Student: Which surface of the target, a bacterial NIPSNAP domain-containing protein, does this nanobody cover?

Target: MKSVIEIRSYIIKDGKRDEFHRLVSLDSYPLMMKWGIDVVAFGPSVHDENSYVLMRAFTDDAERIASQEKFYGSDDWRNGPRKSIVELIENDTNIVLEVNENTILAIKDNHIGIDSVPIM

Starting nanobody: QVQLVESGGGLVQPRGSLRLSCAASGFIIFDYTMSWYRQAPGKEREMVSTIYIEFDITNYSDSVKGRFTISRDNAKNTVYLHMNSLKPEDTAVYYCNAKNGVFSPWGQGTQVTVSS

In silico complex, binder last:
């Protein structure tokens, strides 16, 4: 049962957000799925041209740290998209919230936008 | 309460080695960029090394590349600076910094002195 959502907010370098979204969509997202990370949503923010969000769900914060440490420490990430993804990031921050599983499902079902990830 | 506590500084001879520690409390370092800075008397504080913990990416200033290594122990919520081949110009107060967004707490510093 998932009860934690991480919301990671990126500021992407000027003119690079479409490229960042392509790399997340084609490279990072499939790798996260391969490693069993529950990706809830990702895509550009509607309020400006440089902001981007990634949302992921976990059973608790300890599981979040363990699974992300395993993924980002892996050769799949380090020898794959890491360099290309990270060099486009200007700044980032995150928030980790306790939520009901229904909230996670609702975000997956109601993610709206041109570049939103298909849910289900 | 957010706190960063540096330790491991001291007096060391040239070409010697030293390991600094920065223990964090009140937050989990995994979500932060952790950095070491230093400030010599009469000088501006300068970046020495950074580690973006989640992505496992390290950077070093040119003056310390090849001599210093930043590392971490997530279980102990601690970052380290291994300093090798120390020179008198490495003499400074070394500070730990954490950053996530605009929030950027600092430690109190630990003195490293390399004798001539």

Tutor: It covers a patch of strands and neighbouring helices. The target's strands present E6, R8, Y10, R56 and D92 to N94, while its helices present I65, Y72, W77, V86 and their neighbours. Numbering runs sequentially along each chain, without an antibody scheme. All structures and outcomes here are model predictions, and experiments might show something different.

Student: Taking the starting nanobody as the incumbent, does it attach better after F30H/Y52F/G101S?

Tutor: No, it is predicted to attach less well. In the incumbent, F30 in CDR1 rests against the target's I65, Q68 and E69, Y52 in CDR2 hydrogen-bonds to its D92, and G101 in CDR3 grazes the strand. Phenylalanine lacks the hydroxyl for that bond, but the variant cannot be placed reliably, so the cause stays open.

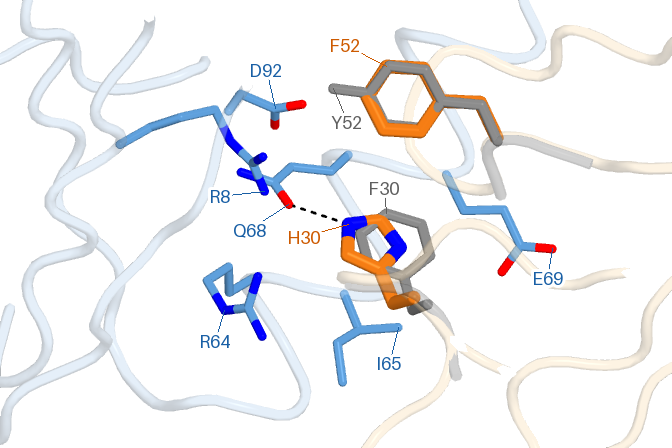
F30H and Y52F near the target's I65, Q68, E69 and D92, with old side chains gray, new ones orange and target residues blue. Each close-up shows one of several predicted models, with close polar atoms joined by dashes; the text follows the consensus of the predictions, so the two can differ.

Student: Could F55I/I57Y give a tighter hold?

Tutor: No, the modelled hold is looser. The binder's F55 sits among the target's Y72, W77 and V86, with I57 against R82 and V86. Isoleucine may fill that aromatic hollow poorly, though the new position of the nanobody is too uncertain to tell.

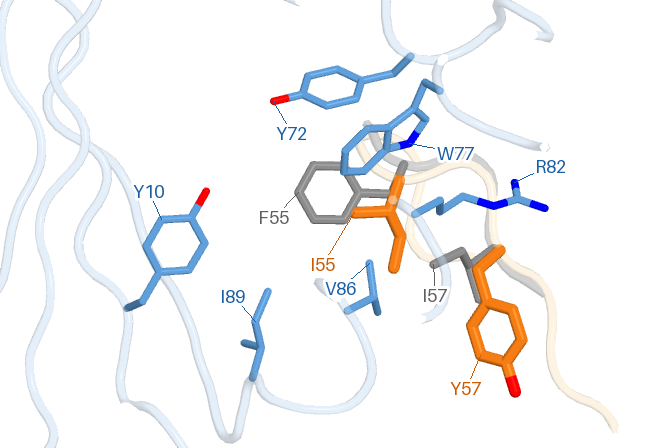
F55I and I57Y, overlaid on the earlier design's pose, near the target's Y72, W77, R82 and V86.

Student: Does I28T/F55M/N100R improve or worsen binding?

Tutor: It worsens predicted binding. The binder gives up I28 against the target's I65, the ring at 55, and N100, which hydrogen-bonds to the target's T93 and N94. No dependable arrangement emerges to show which loss matters.

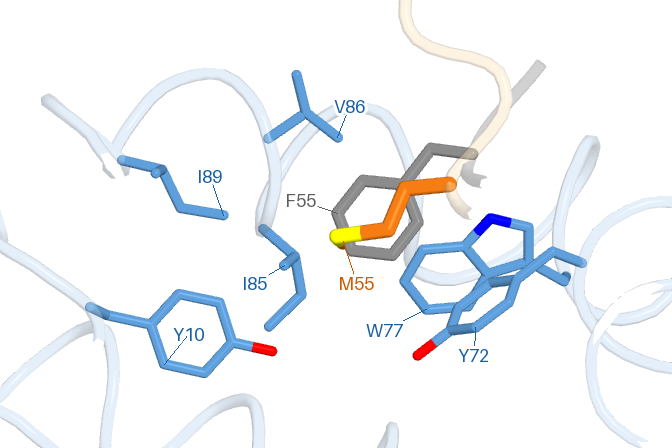
F55M near the target's Y72, W77 and V86.

Student: Does the binder attach better with Y52P/I57A/G101L?

Tutor: No, computed attachment is weaker. Proline cannot bond to the target's D92 as tyrosine does, alanine offers V86 less surface, and leucine adds bulk beside T93. These are only possibilities, since the docking is again uncertain.

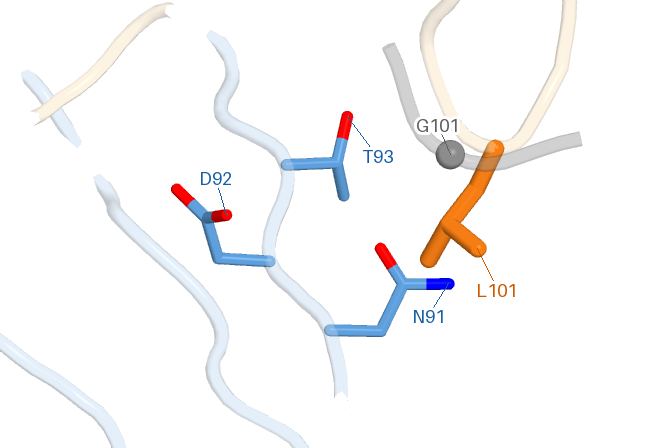
G101L beside the target's N91, D92 and T93.

Student: Could E54I tighten the hold?

Tutor: Yes, a tighter hold is predicted, and this becomes the incumbent. The binder's E54 forms salt bridges with the target's R8 and R56, but also lies near its negative E6. Isoleucine gives those up and keeps the packing on Y72, while the binder's D56 loses a backbone bond to R82. Presumably the salt bridges do not repay the repulsion and the cost of stripping water from a charge.

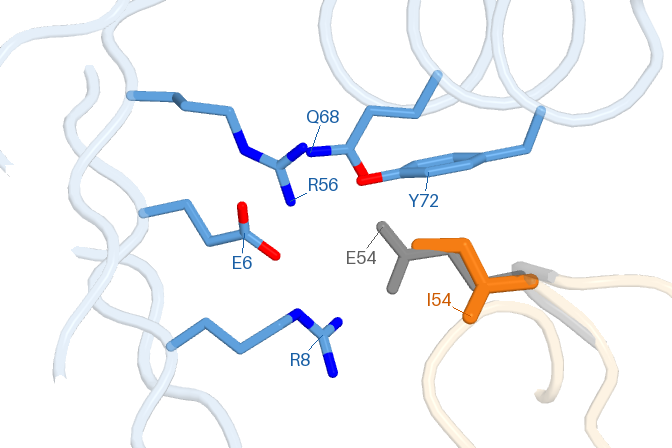
E54I among the target's E6, R8, R56 and Y72.

Student: Is Y52K/I53V/F55Y an improvement or a setback for binding?

Tutor: A predicted improvement, so all three carry forward. K52 replaces a hydrogen bond to the target's D92 with a salt bridge, despite the nearby positive R8. Y55 keeps the contacts with Y72, W77 and V86 and also reaches I89. The binder's residue 53 makes no lasting contact either way, and its G101 shifts a backbone bond from D92 to T93. Charge pairing and a fuller hollow could both contribute.

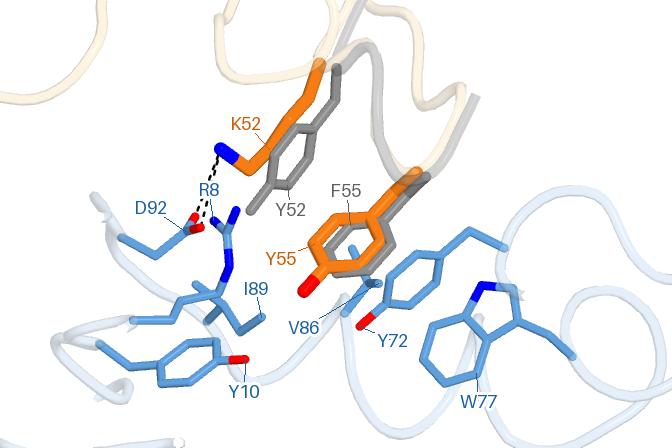
F55Y and Y52K near the target's Y72, W77, I89 and D92.

Student: Does it attach better after F30Y/I54E/Y55M?

Tutor: No, it is expected to attach far less well. Y30 adds a hydrogen bond to the target's Q68, but E54 brings back its salt bridges along with the charge beside E6, and M55 only brushes W77 and R82. Glutamate at 54 has already compared poorly with isoleucine, and losing the ring at 55 probably adds to the damage.

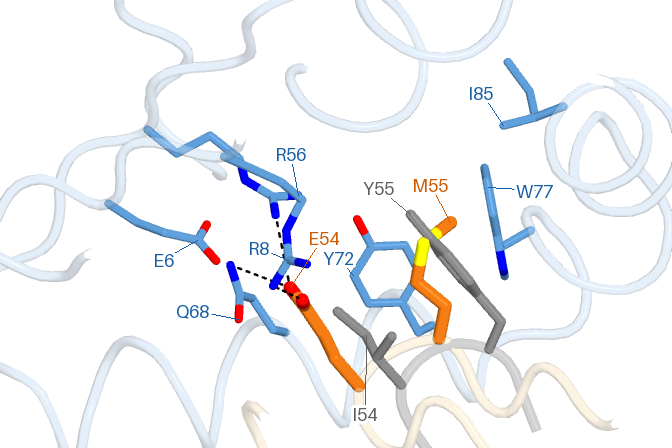
Y55M and I54E near the target's E6, R8, R56, Y72 and W77.

Student: Could G101L alone give a firmer grip?

Tutor: No, the predicted grip loosens. The binder's G101 bonds through its backbone to the target's T93, whereas leucine makes no lasting contact. Neighbouring N100 also loses its hydrogen bonds to T93 and N94. The bulky side chain seems to keep CDR3 from lying close to the strand.

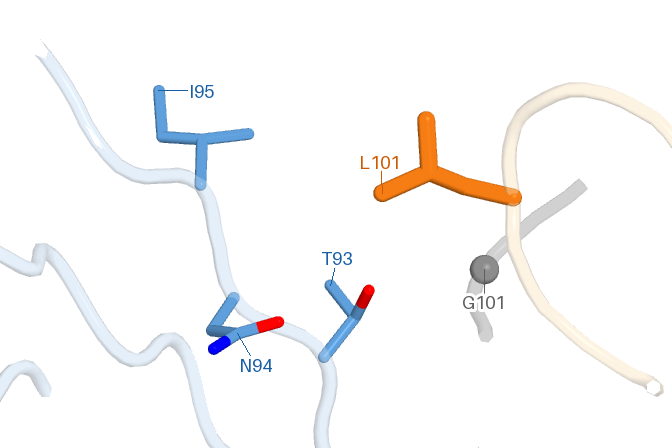
G101L beside the target's T93, N94 and I95.

Student: Does I28T/I57D/V102G help or hurt binding?

Tutor: It helps in the model, giving a new incumbent. T28 touches the target's I65 more lightly than isoleucine, D57 still rests on V86, and the binder's residue 102 has no stable contact before or after. The contacts do not explain this gain.

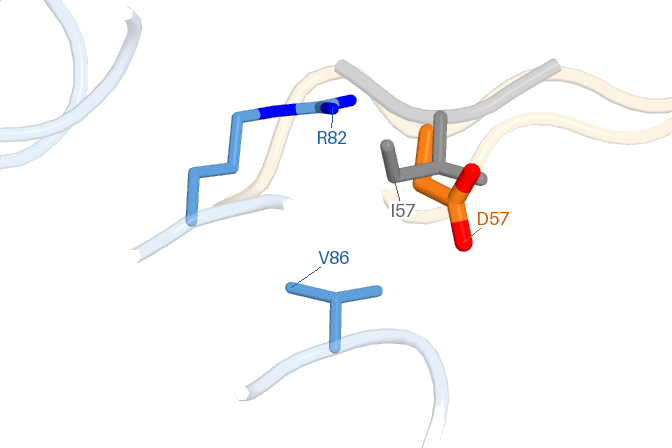
I57D near the target's R82 and V86.

Student: Is attachment better with N100Q/G101A?

Tutor: No, it is predicted to be poorer. The longer Q100 still hydrogen-bonds to the target's T93 and N94 but misses the N94 backbone, and A101 loses glycine's bond to T93. The binder's D31 gains a salt bridge with R8, while several CDR2 contacts lapse. The fit along this strand appears sensitive to even small additions.

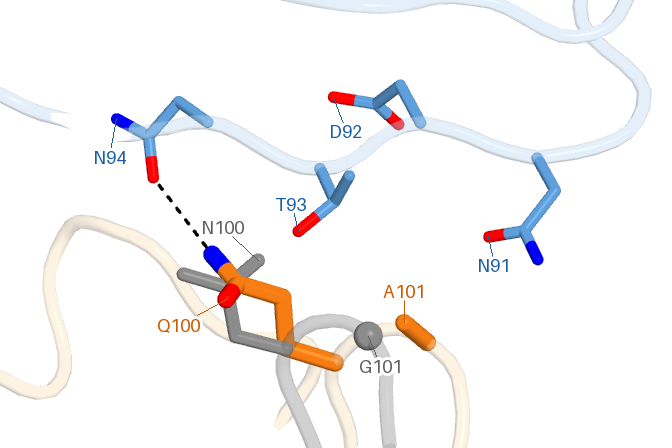
N100Q and G101A along the target's D92, T93 and N94.

Student: Could K52R/Y55K strengthen the hold?

Tutor: No, the computed hold is much looser. R52 merely skims the target's D92, losing lysine's salt bridge. K55 takes over that pairing, but lies near the positive R8 and abandons tyrosine's packing on Y72 and W77, as well as its hydrogen bond to the target's Y10 in this incumbent. A relocated salt bridge seems a poor trade for the ring.

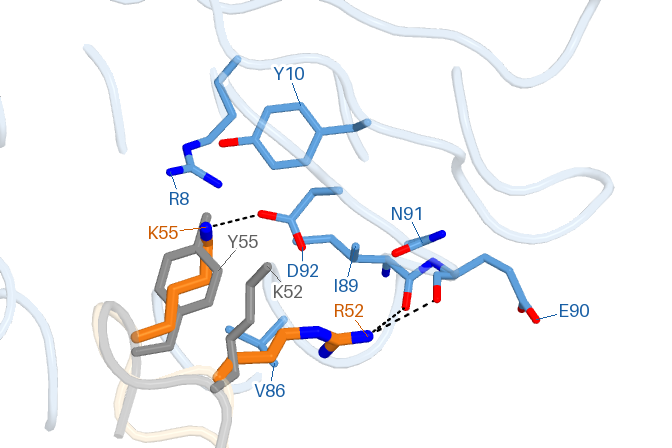
Y55K and K52R near the target's R8, Y10, V86 and D92.

Student: Does D57W/N100E improve or worsen binding?

Tutor: Neither; it looks neutral in the prediction, and the incumbent stays. Where D57 touches only the target's V86, W57 spreads over R82, K83, V86 and E87. E100 keeps bonds to T93 and the N94 backbone but loses the other link to N94. A gain and a loss may cancel, or both may be small.

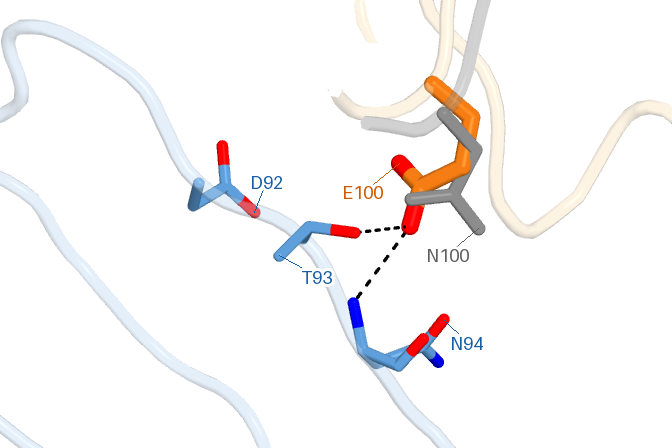
N100E beside the target's D92, T93 and N94.

Student: Does the binder attach better after T28I/Y55L/G101S?

Tutor: No, modelled attachment is far weaker. I28 packs more fully on the target's I65, and S101 preserves the backbone bond to T93. L55 keeps Y72 but loses tyrosine's contacts with Y10, W77, V86 and I89. That emptied hollow is the likeliest cause, though the substitution is not isolated.

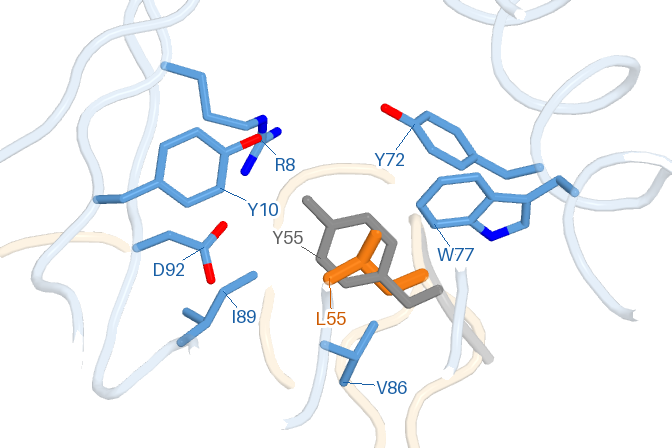
Y55L among the target's Y10, Y72, W77, V86 and I89.

Student: Could T28N/F30H/I54F give a tighter hold?

Tutor: No, a looser one is expected. N28 packs on the target's I65, H30 gains a hydrogen bond to Q68 but leaves E69, and F54 reaches beyond Y72 to R8 and Q68. Meanwhile, the binder's K52 loses its bond to the D92 backbone and D57 slips off V86. Perhaps the larger residue at 54 displaces CDR2.

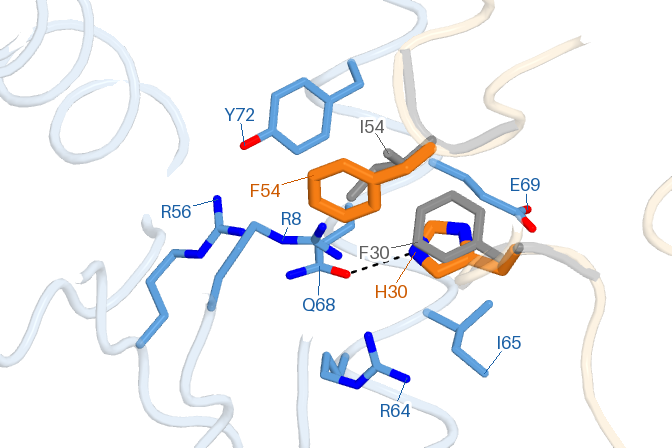
F30H and I54F near the target's R8, I65, Q68, E69 and Y72.

Student: Does F30W/D57W strengthen or weaken binding?

Tutor: It strengthens computed binding, and this variant becomes the incumbent. W30 keeps phenylalanine's packing on the target's I65, Q68 and E69 and adds a hydrogen bond to Q68. W57 again extends from V86 across R82, K83 and E87, although the binder's K52 loses its bond to the D92 backbone. Broad rings plausibly suit these helical faces, where even polar side chains offer carbon to pack against. Neither tryptophan is tested alone.

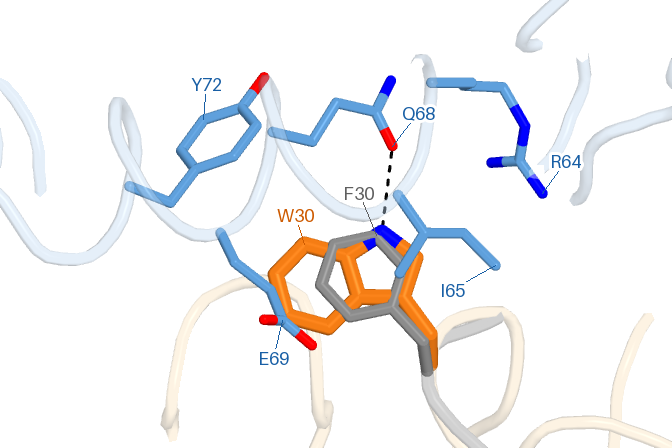
F30W against the target's I65, Q68 and E69.

Student: Does it attach better with D56E/W57G?

Tutor: No, it is predicted to attach less well. The binder's E56 keeps aspartate's salt bridge with the target's R78 but loses the backbone bond to R82. G57 gives up nearly all of tryptophan's coverage, and the binder's own R72 comes close to the like-charged R78. Each of these could cost something.

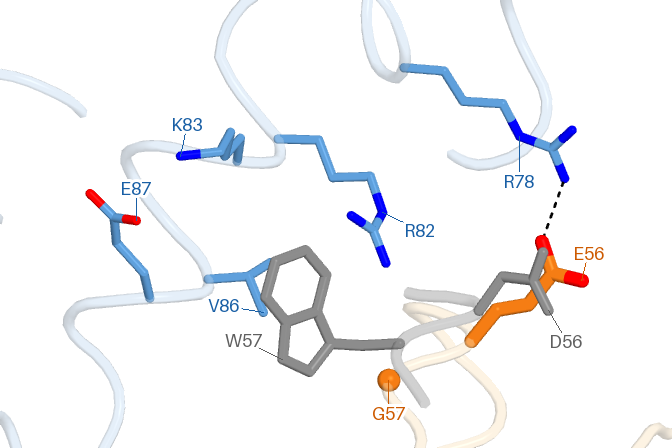
W57G and D56E near the target's R78, R82, K83, V86 and E87.

Student: Could W30F/T33K/W57I tighten the grip?

Tutor: No, the modelled grip is looser. F30 keeps its packing but cannot hydrogen-bond to the target's Q68, and I57 reaches only V86. The binder's residue 33 makes no steady contact in either form. This supports the value of the tryptophans together, though an indirect effect of K33 remains possible.

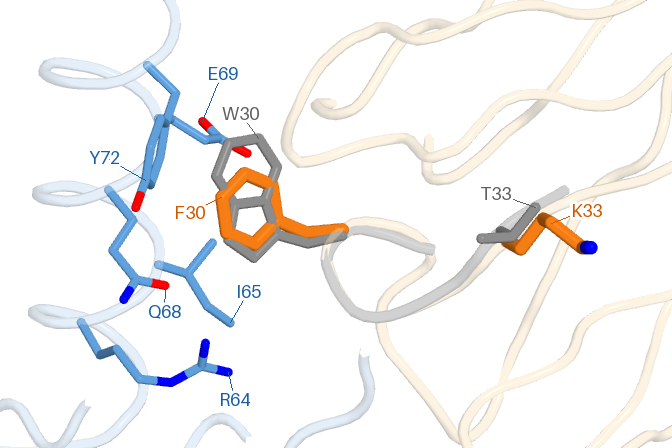
W30F and T33K, with the target's I65, Q68 and E69.

Student: Does D31I improve or worsen binding?

Tutor: It greatly worsens predicted binding. The binder's D31 forms a salt bridge with the target's R64 and a hydrogen bond to N94, despite lying near E6. Isoleucine can do neither, and the variant has no reliable placement. Unlike the charge at 54, this one appears to anchor the nanobody.

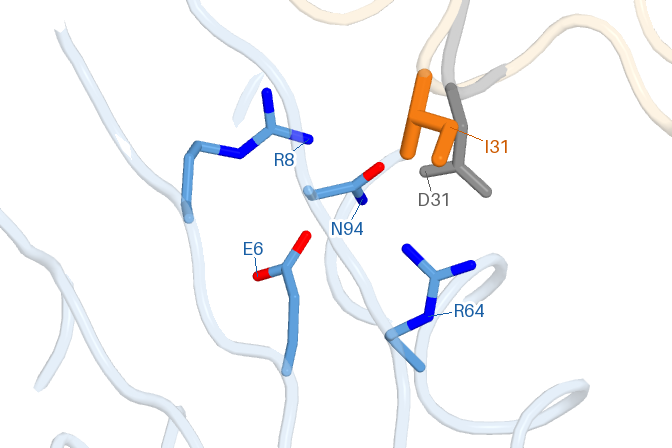
D31I, overlaid on the earlier design's pose, near the target's E6, R8, R64 and N94.

Student: Which design is best overall?

Tutor: The one carrying I28T/F30W/Y52K/I53V/E54I/F55Y/I57W/V102G. Its predicted binding is far better than the starting nanobody's, and its interface is modelled with confidence.

Final nanobody: QVQLVESGGGLVQPRGSLRLSCAASGFTIWDYTMSWYRQAPGKEREMVSTIKVIYDWTNYSDSVKGRFTISRDNAKNTVYLHMNSLKPEDTAVYYCNAKNGGFSPWGQGTQVTVSS

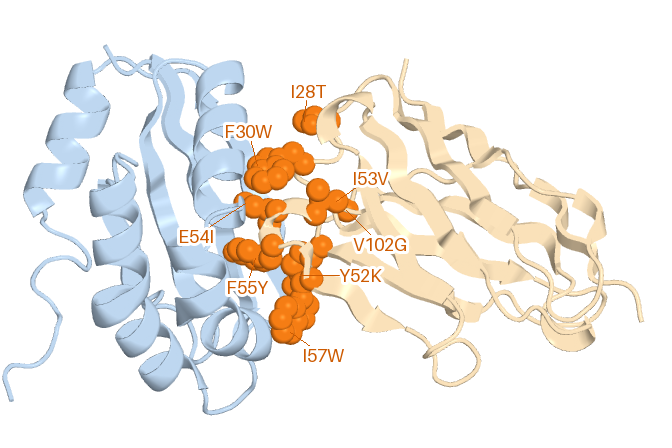
The whole final complex, with the target pale blue, the binder pale orange and side chains that differ from the start as orange spheres.

Student: So what does this target want from a binder?

Tutor: The predictions favor aromatic side chains on its helices: tyrosine at binder position 55 among Y72, W77, V86 and I89, tryptophan at 30 against I65, Q68 and E69, and tryptophan at 57 across R82 to E87. They also favor well-placed polar partners, with the binder's D31 meeting R64 and N94, K52 meeting D92, D56 meeting R78, and N100 and G101 lying along T93 and N94. Many of these preferences come from combined substitutions.

The clearest single-substitution lessons are to prefer isoleucine over glutamate at 54, keep aspartate at 31 and avoid bulk at 101. Every variant lacking a ring at 55 also fares worse. Since replacing an acid with isoleucine helps at 54 and hurts at 31 in these predictions, judge each charge by its whole neighbourhood.